# Reviewing a nanobody interface with a MIP18 family-like protein

The site on this MIP18 family-like domain-containing protein poses a mixed chemical problem. It consists largely of loops, where glutamates and backbone groups that need polar partners lie beside hydrophobic side chains that favor burial. A binder, here a 122-residue nanobody, has to accommodate both. All structures and effects on binding described here are computed predictions, not measurements.

Target sequence: MISKKDVLGELSLVIDPELNINIVDLGLIYDILIDQKKKSVEIVMTLTSPGCPLAIVFDEWVPNAAKKAAGVGEARVNLVWEPVWNPDKISENGKEELGILQ

Starting nanobody: QVQLVESGGGLVQAGASLRLSCAASGSLFSSNILRMGWYRQAPGKQRELVAAINVRRDRTNYADSVKGRFTISRDRAKNMVYLQMNSLKPEDTAVYYCNFVWLRGGQLFVSWGQGTQVTVSS

This is the structural model for those sequences.
Amino acid sequence: MISKKDVLGELSLVIDPELNINIVDLGLIYDILIDQKKKSVEIVMTLTSPGCPLAIVFDEWVPNAAKKAAGVGEARVNLVWEPVWNPDKISENGKEELGILQ
Amino acid sequence: QVQLVESGGGLVQAGASLRLSCAASGSLFSSNILRMGWYRQAPGKQRELVAAINVRRDRTNYADSVKGRFTISRDRAKNMVYLQMNSLKPEDTAVYYCNFVWLRGGQLFVSWGQGTQVTVSS
Repeated sequence: MISKKDVLGELSLVIDPELNINIVDLGLIYDILIDQKKKSVEIVMTLTSPGCPLAIVFDEWVPNAAKKAAGVGEARVNLVWEPVWNPDKISENGKEELGILQ
Repeated sequence: QVQLVESGGGLVQAGASLRLSCAASGSLFSSNILRMGWYRQAPGKQRELVAAINVRRDRTNYADSVKGRFTISRDRAKNMVYLQMNSLKPEDTAVYYCNFVWLRGGQLFVSWGQGTQVTVSS
């Protein structure tokens, strides 16, 4: 069976090449939708700003990382703009890396 | 608009030193800047982080390949960042880019320079 935890673990290895922080710590992953029969996942995610050129890069890198999780046969990105991303979505580790303090 | 300009690149022999500088132009207030960094891209390779400095506490971090040889620093007054590169190796040959990460109006922005070539001959 595909696990959200395993998929999320693989996604945490995908690094934003501009910020050098993984996409999970940046708060870019909104949801992981699993179809156990088809052995497929859909990664519901966003970017830190609209029009970011990394959309194309992540459309390749994110499915490839998700497919490394046990049981995943197919993966795709669903890029969404609601809710709007903001810095509060960044993990404590990500905020430390960026110098943002609460 | 914010523009970054790198300088200080060049051709040197292995073992030499270089100092890179990066200046921000335009109306970028120092209080908006979170992190300044240096990245490099060698031919046929992905751009990689070399060194970064978090502005609030001047906390630095370095790629393992440059620890002990490179030092990042900044001028607090002028929105400038520097990279002192000592004991240069042919493997350090790359285009070096500075970048600034800054926050305004709840949005995160990244600004890049155009790059400066560093070539280290054996």

Numbering runs sequentially along each chain and follows no antibody scheme. At the start, binder R35, Y39 and N99 hydrogen-bond to the backbone of target E18 and L19, and CDR3 side chains gather around that leucine. CDR2 meets target E96 through G99. Each round makes replacements in the parent, the best design so far, and is compared with it.

## 1. R56N and G106E

R56N in CDR2 and G106E in CDR3 together rank about level with the parent, and neither is kept. Binder R56 only grazes target G99 and L101, while asparagine rests against L101. Binder G106 skims target N86 and P87, while glutamate leans on N86. These modest gains in contact bring no apparent benefit.

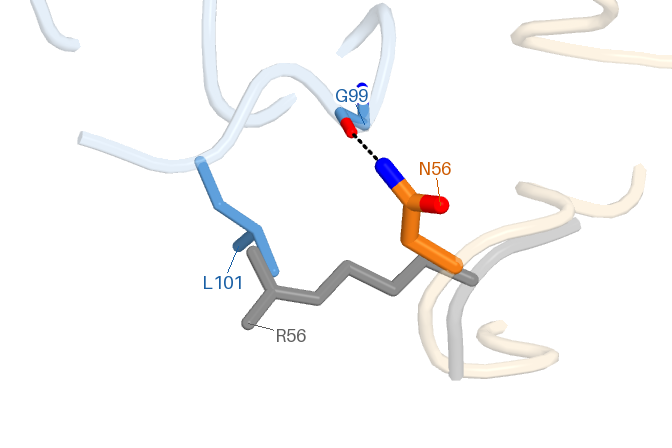
R56N near target G99 and L101, with the old side chain gray, the new one orange and target residues blue. These views use one predicted model apiece and draw its polar contacts as dashes; the text goes by what most predictions agree on, which may be fewer bonds.

## 2. N54Q

With N54Q in CDR2, the modelled interface improves, and this design becomes the parent. Glutamine preserves the hydrogen bonds to the backbone of target E96 and E97 and the contact with G99, and it also reaches L98. The extra methylene plausibly adds packing while leaving the amide able to bond.

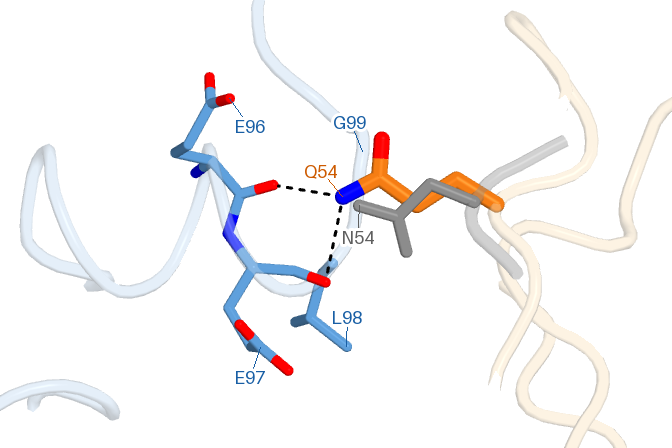
N54Q with target E96, E97, L98 and G99.

## 3. F29D

F29D in CDR1 leaves the ranking essentially unchanged and is dropped. Neither side chain makes lasting contact with the target, which probably explains why exchanging an aromatic ring for a charge matters so little.

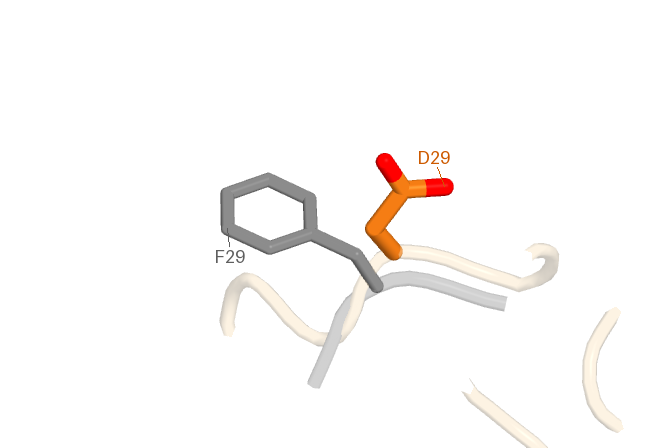
F29D, with no target residue close enough to draw.

## 4. L34F and L103E

The combination of L34F in CDR1 and L103E in CDR3 scores below the parent and is set aside. Phenylalanine retains the contact with target I100 and adds G99, but glutamate gives up leucine's hold on target P87.

Elsewhere, binder R35 gains contact with target L98, and binder R56 with target I100 and Q102. Meanwhile, target E18 loses its backbone hydrogen bond to binder N99 and its packing with binder V110. Those losses may outweigh the gains, though either replacement could be responsible.

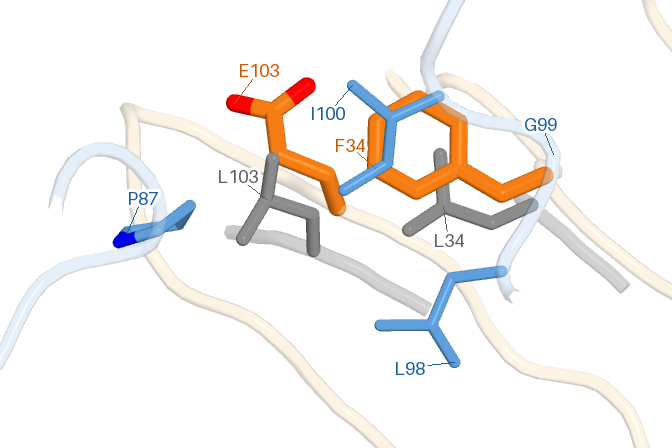
L34F and L103E with target P87, L98, G99 and I100.

## 5. F109Y

F109Y in CDR3 performs much like the parent in silico, so it is not adopted. Neither ring consistently touches the target, and the added hydroxyl finds no partner there.

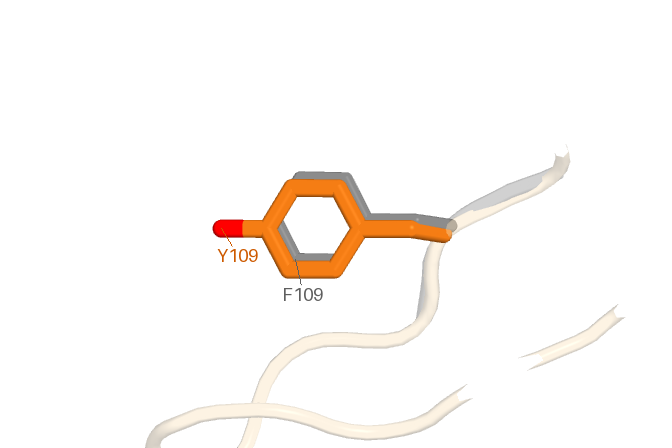
F109Y, with no target residue within drawing range.

## 6. R35K and L108V

Pairing R35K in CDR1 with L108V in CDR3 ranks far lower, and the parent stays. In the parent, R35 hydrogen-bonds to the backbone of target L19, and binder L108 nestles against target L19, T48 and W85. The variant has no reliably predicted binding position, so its contacts cannot be read. Lysine keeps the charge but lacks arginine's planar guanidinium group, and valine has less reach than leucine. Either difference could matter.

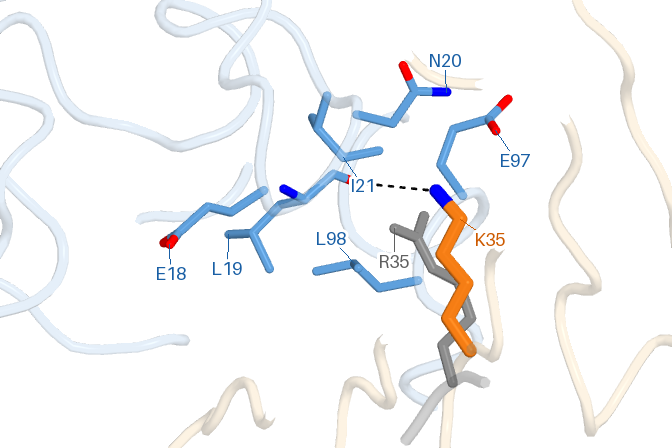
R35K with target E18, L19, N20, I21, E97 and L98.

## 7. V101P and W102Y

V101P and W102Y, neighbors in CDR3, together outperform the parent in silico and are both carried forward. Binder V101 touches target L19, whereas proline touches both L19 and L98. Position 102 stays clear of the target with either aromatic residue. Proline's compact nonpolar ring seems suited to these leucines and may stiffen the loop, but its contribution is not separated from the tyrosine's.

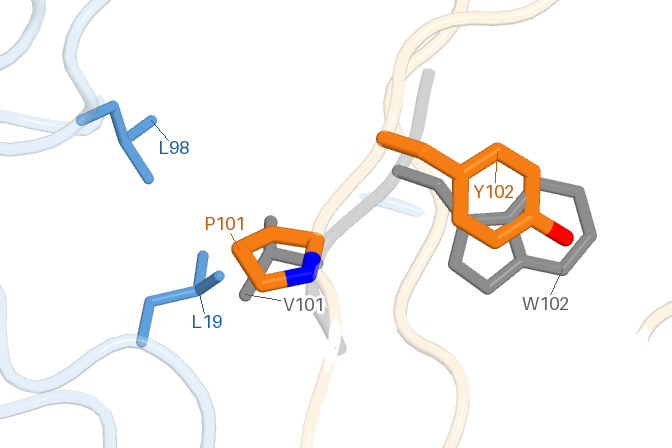
V101P and W102Y with target L19 and L98.

## 8. Q54N and L103Q

With Q54N in CDR2 and L103Q in CDR3, the modelled interface deteriorates, and both are discarded. Asparagine still bonds to the backbone of target E96 but loses glutamine's contact with G99. At binder position 103, leucine's packing against target P87 gives way to a glancing approach to P87 and I100. The result agrees with round 2 in favoring the longer amide at 54, although the lost leucine may contribute too.

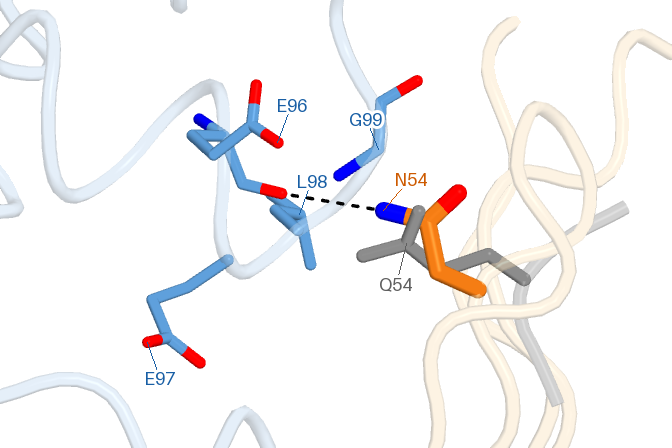
Q54N with target E96, E97, L98 and G99.

## 9. R35Y

R35Y in CDR1 scores far below the parent and is not retained. Arginine bonds to the backbone of target L19, while the tyrosine variant cannot be placed on the target with confidence. This isolates position 35 as sensitive. Together with round 6, it suggests that arginine's reach and hydrogen-bonding geometry are hard to imitate.

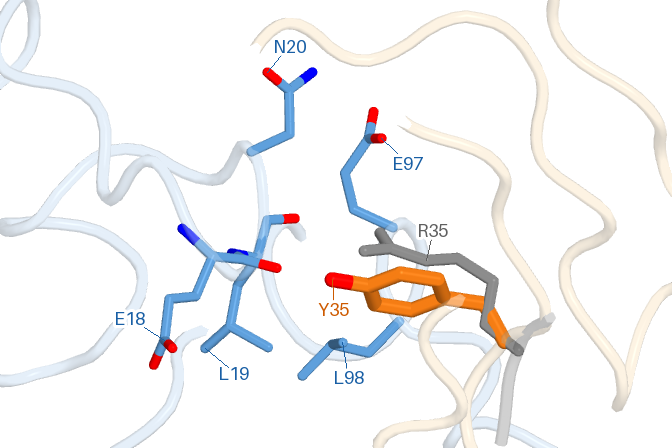
The R35Y variant laid onto the parent's pose, with target E18, L19, N20, E97 and L98.

## 10. Q107L and F109Y

Q107L and F109Y in CDR3 rank higher as a pair, giving a new parent. Binder Q107 merely brushes target W85, whereas leucine settles against target S49 and P50. Binder Y109 now also meets S49, and the backbone of binder L108 gains a hydrogen bond to the backbone of target T48.

A nonpolar side chain against proline plausibly helps seat CDR3 along this loop. F109Y alone is neutral in round 5, which points toward the leucine, but the parent has since changed and the replacements may cooperate.

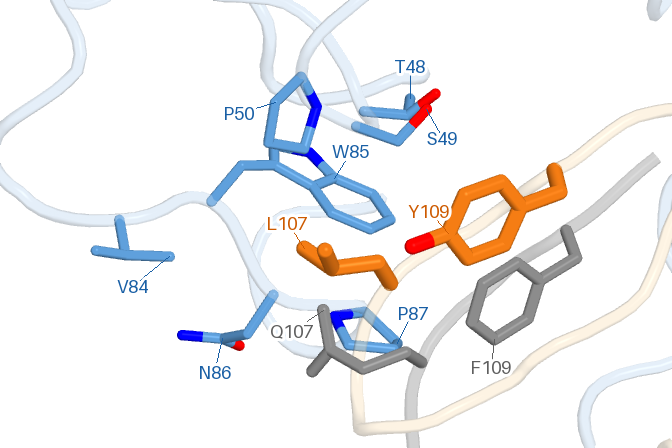
Q107L and F109Y with target T48, S49, P50, V84, W85, N86 and P87.

## 11. R57S and L107I

R57S in CDR2 with L107I in CDR3 underperforms by a wide margin in silico, leaving the parent in place. Binder R57 forms a salt bridge with target E96 and touches target L101, and serine does neither. Isoleucine still meets target S49 and P50, but binder L108 loses its backbone hydrogen bonds to target T48.

Binder Q54 also loses contact with target L98, while binder L34 and L103 gain contact with target L98 and P87, respectively. Both the missing charge and a backbone disturbed by isoleucine's beta branching are plausible causes.

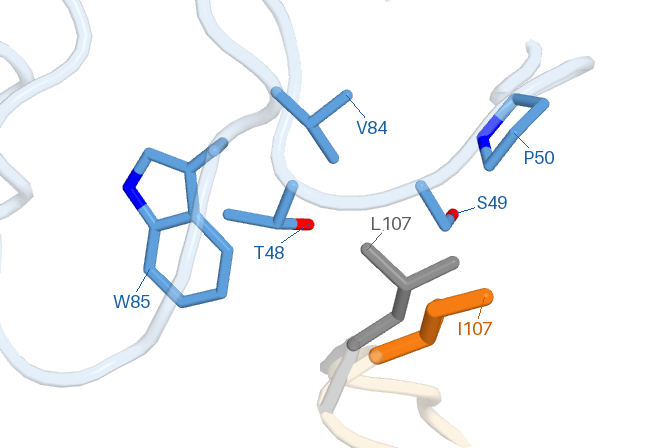
L107I with target T48, S49, P50, V84 and W85.

## 12. N99R and G106F

N99R and G106F in CDR3 are together expected to hurt binding severely, and neither is kept. In the parent, binder N99 bonds to the backbone of target E18, and binder G106 lies lightly beside target W85, N86 and P87. No dependable arrangement emerges for the variant. Both replacements add considerable bulk, so crowding is possible, but the cause remains unresolved.

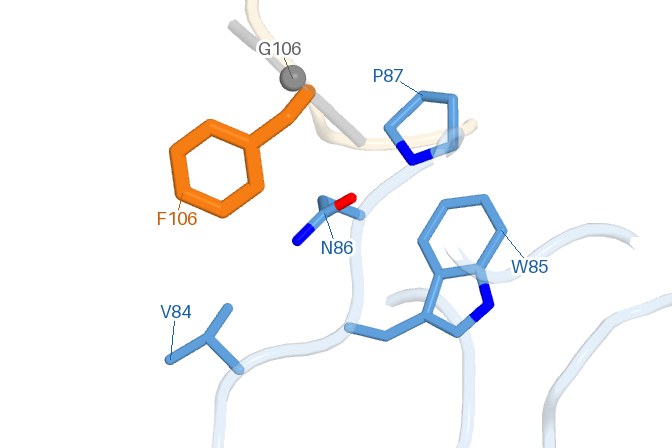
G106F with target V84, W85, N86 and P87.

## 13. G106Y

G106Y alone ranks lower, so glycine stays in CDR3. Where glycine only skirts target W85 through P87, tyrosine lies against P87, and binder L103 gains contact there too. These additions do not explain the decline. A large ring may be awkward at this position, since the phenylalanine variant also fares poorly while the glutamate variant of round 1 holds level.

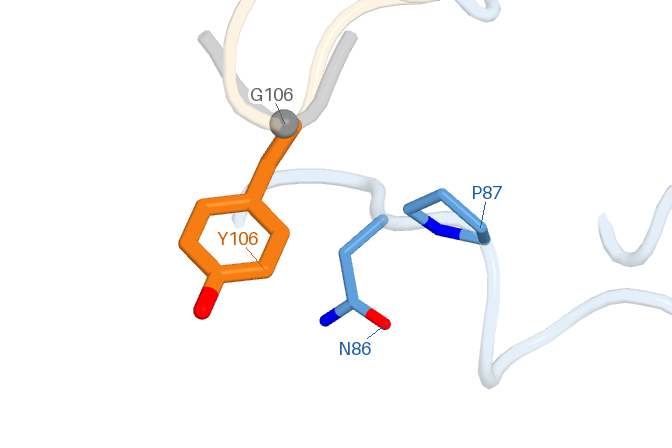
G106Y with target N86 and P87.

## 14. L107H and Y109R

The CDR3 replacements L107H and Y109R score below the parent and are dropped. Histidine maintains contact with target S49 and P50, and arginine with S49, but the backbone of binder L108 loses its hydrogen bond to S49. As in round 11, similar side-chain contacts accompany poorer backbone bonding, suggesting that the precise seating of this segment matters.

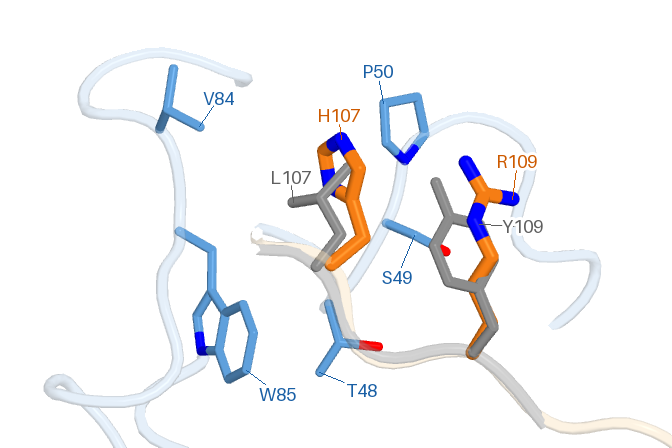
L107H and Y109R with target T48, S49, P50, V84 and W85.

## 15. L34V and D58G

L34V in CDR1 and D58G in CDR2 are jointly expected to help, and the variant becomes the parent. Valine keeps leucine's contact with target I100 and adds L98, although binder Q54 loses its bond to the backbone of target E97. Position 58 has no persistent target contact before or after. Valine may fit the hydrophobic patch better, or removing aspartate may ease the loop's shape or its approach to an acidic surface. Neither replacement is tested alone.

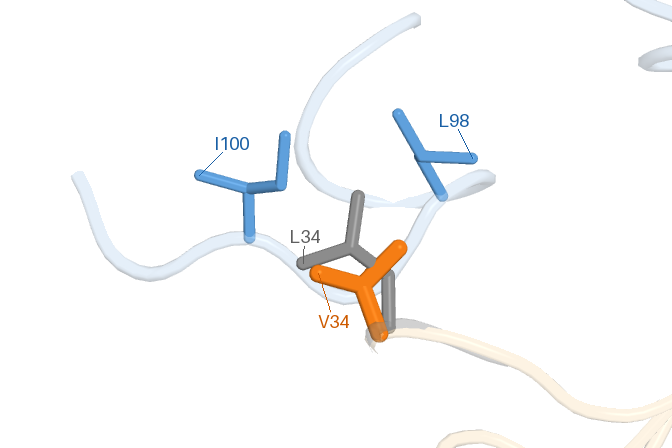
L34V with target L98 and I100.

## 16. R35M and L108S

With R35M in CDR1 and L108S in CDR3, the modelled interface deteriorates sharply, and the parent is retained. Methionine touches target E18 but cannot reproduce arginine's bond to the L19 backbone. Serine loses leucine's packing with target L19, T48, W85 and L98, along with its backbone hydrogen bonds to T48 and S49.

The nanobody also moves on the target. Binder Y39 switches from the backbone of target E18 to its side chain, binder L49 leaves target N20 for P17 and E18, and binder Q54 releases the target E96 backbone. Removing a polar and a hydrophobic anchor together probably accounts for this rearrangement.

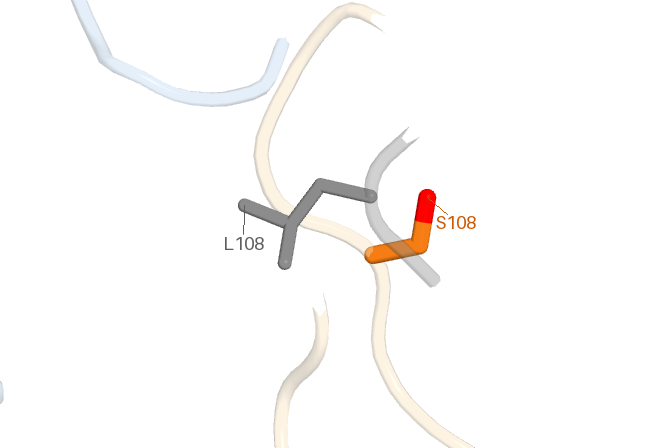
L108S, with the old binder laid onto the new pose and no target residue close enough to draw.

## The resulting design

The best design comes from round 15 and carries L34V, N54Q, D58G, V101P, W102Y, Q107L and F109Y. It ranks far higher than the start, and its interface is predicted with confidence.

Final sequence: QVQLVESGGGLVQAGASLRLSCAASGSLFSSNIVRMGWYRQAPGKQRELVAAIQVRRGRTNYADSVKGRFTISRDRAKNMVYLQMNSLKPEDTAVYYCNFPYLRGGLLYVSWGQGTQVTVSS

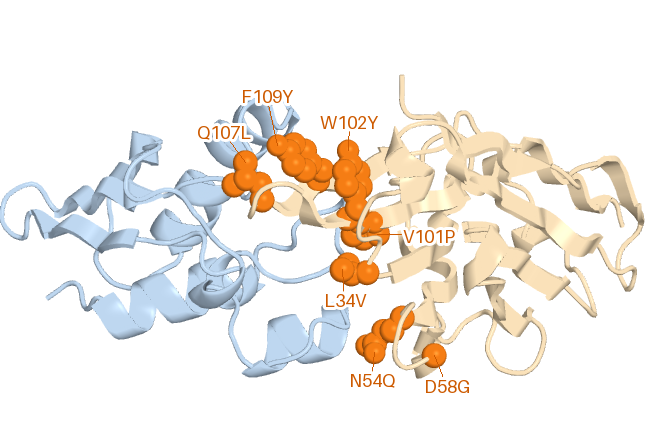
The final complex, with the target pale blue, the binder pale orange and side chains that differ from the start shown as orange spheres.

## What this target wants

The predictions favor hydrogen-bond donors directed at the backbone of target E18 and L19, supplied by binder R35, Y39 and N99. Arginine at 35 has the clearest support. Binder V110 and W112 cover the same loop, although they and Y39 are never varied.

Around target L19, L98 and I100, the favored designs place compact nonpolar residues at binder positions 34 and 101. Binder L108 connects the two target leucines with W85 while its backbone bonds to T48 and S49, and binder L107 and Y109 flank it along target S49 and P50. At target E96, the preferred arrangement combines a long amide, binder Q54, with salt bridges from binder R57 and R59.

The predictions argue against replacing binder R35 or putting an aromatic ring at 106. On the weaker evidence of paired replacements, they also disfavor shortening L108, enlarging N99, removing the charge at 57, making 103 polar or disturbing the backbone bonds beside 107. Added contacts alone are a poor guide, and the favored designs gain them while keeping these anchors in place.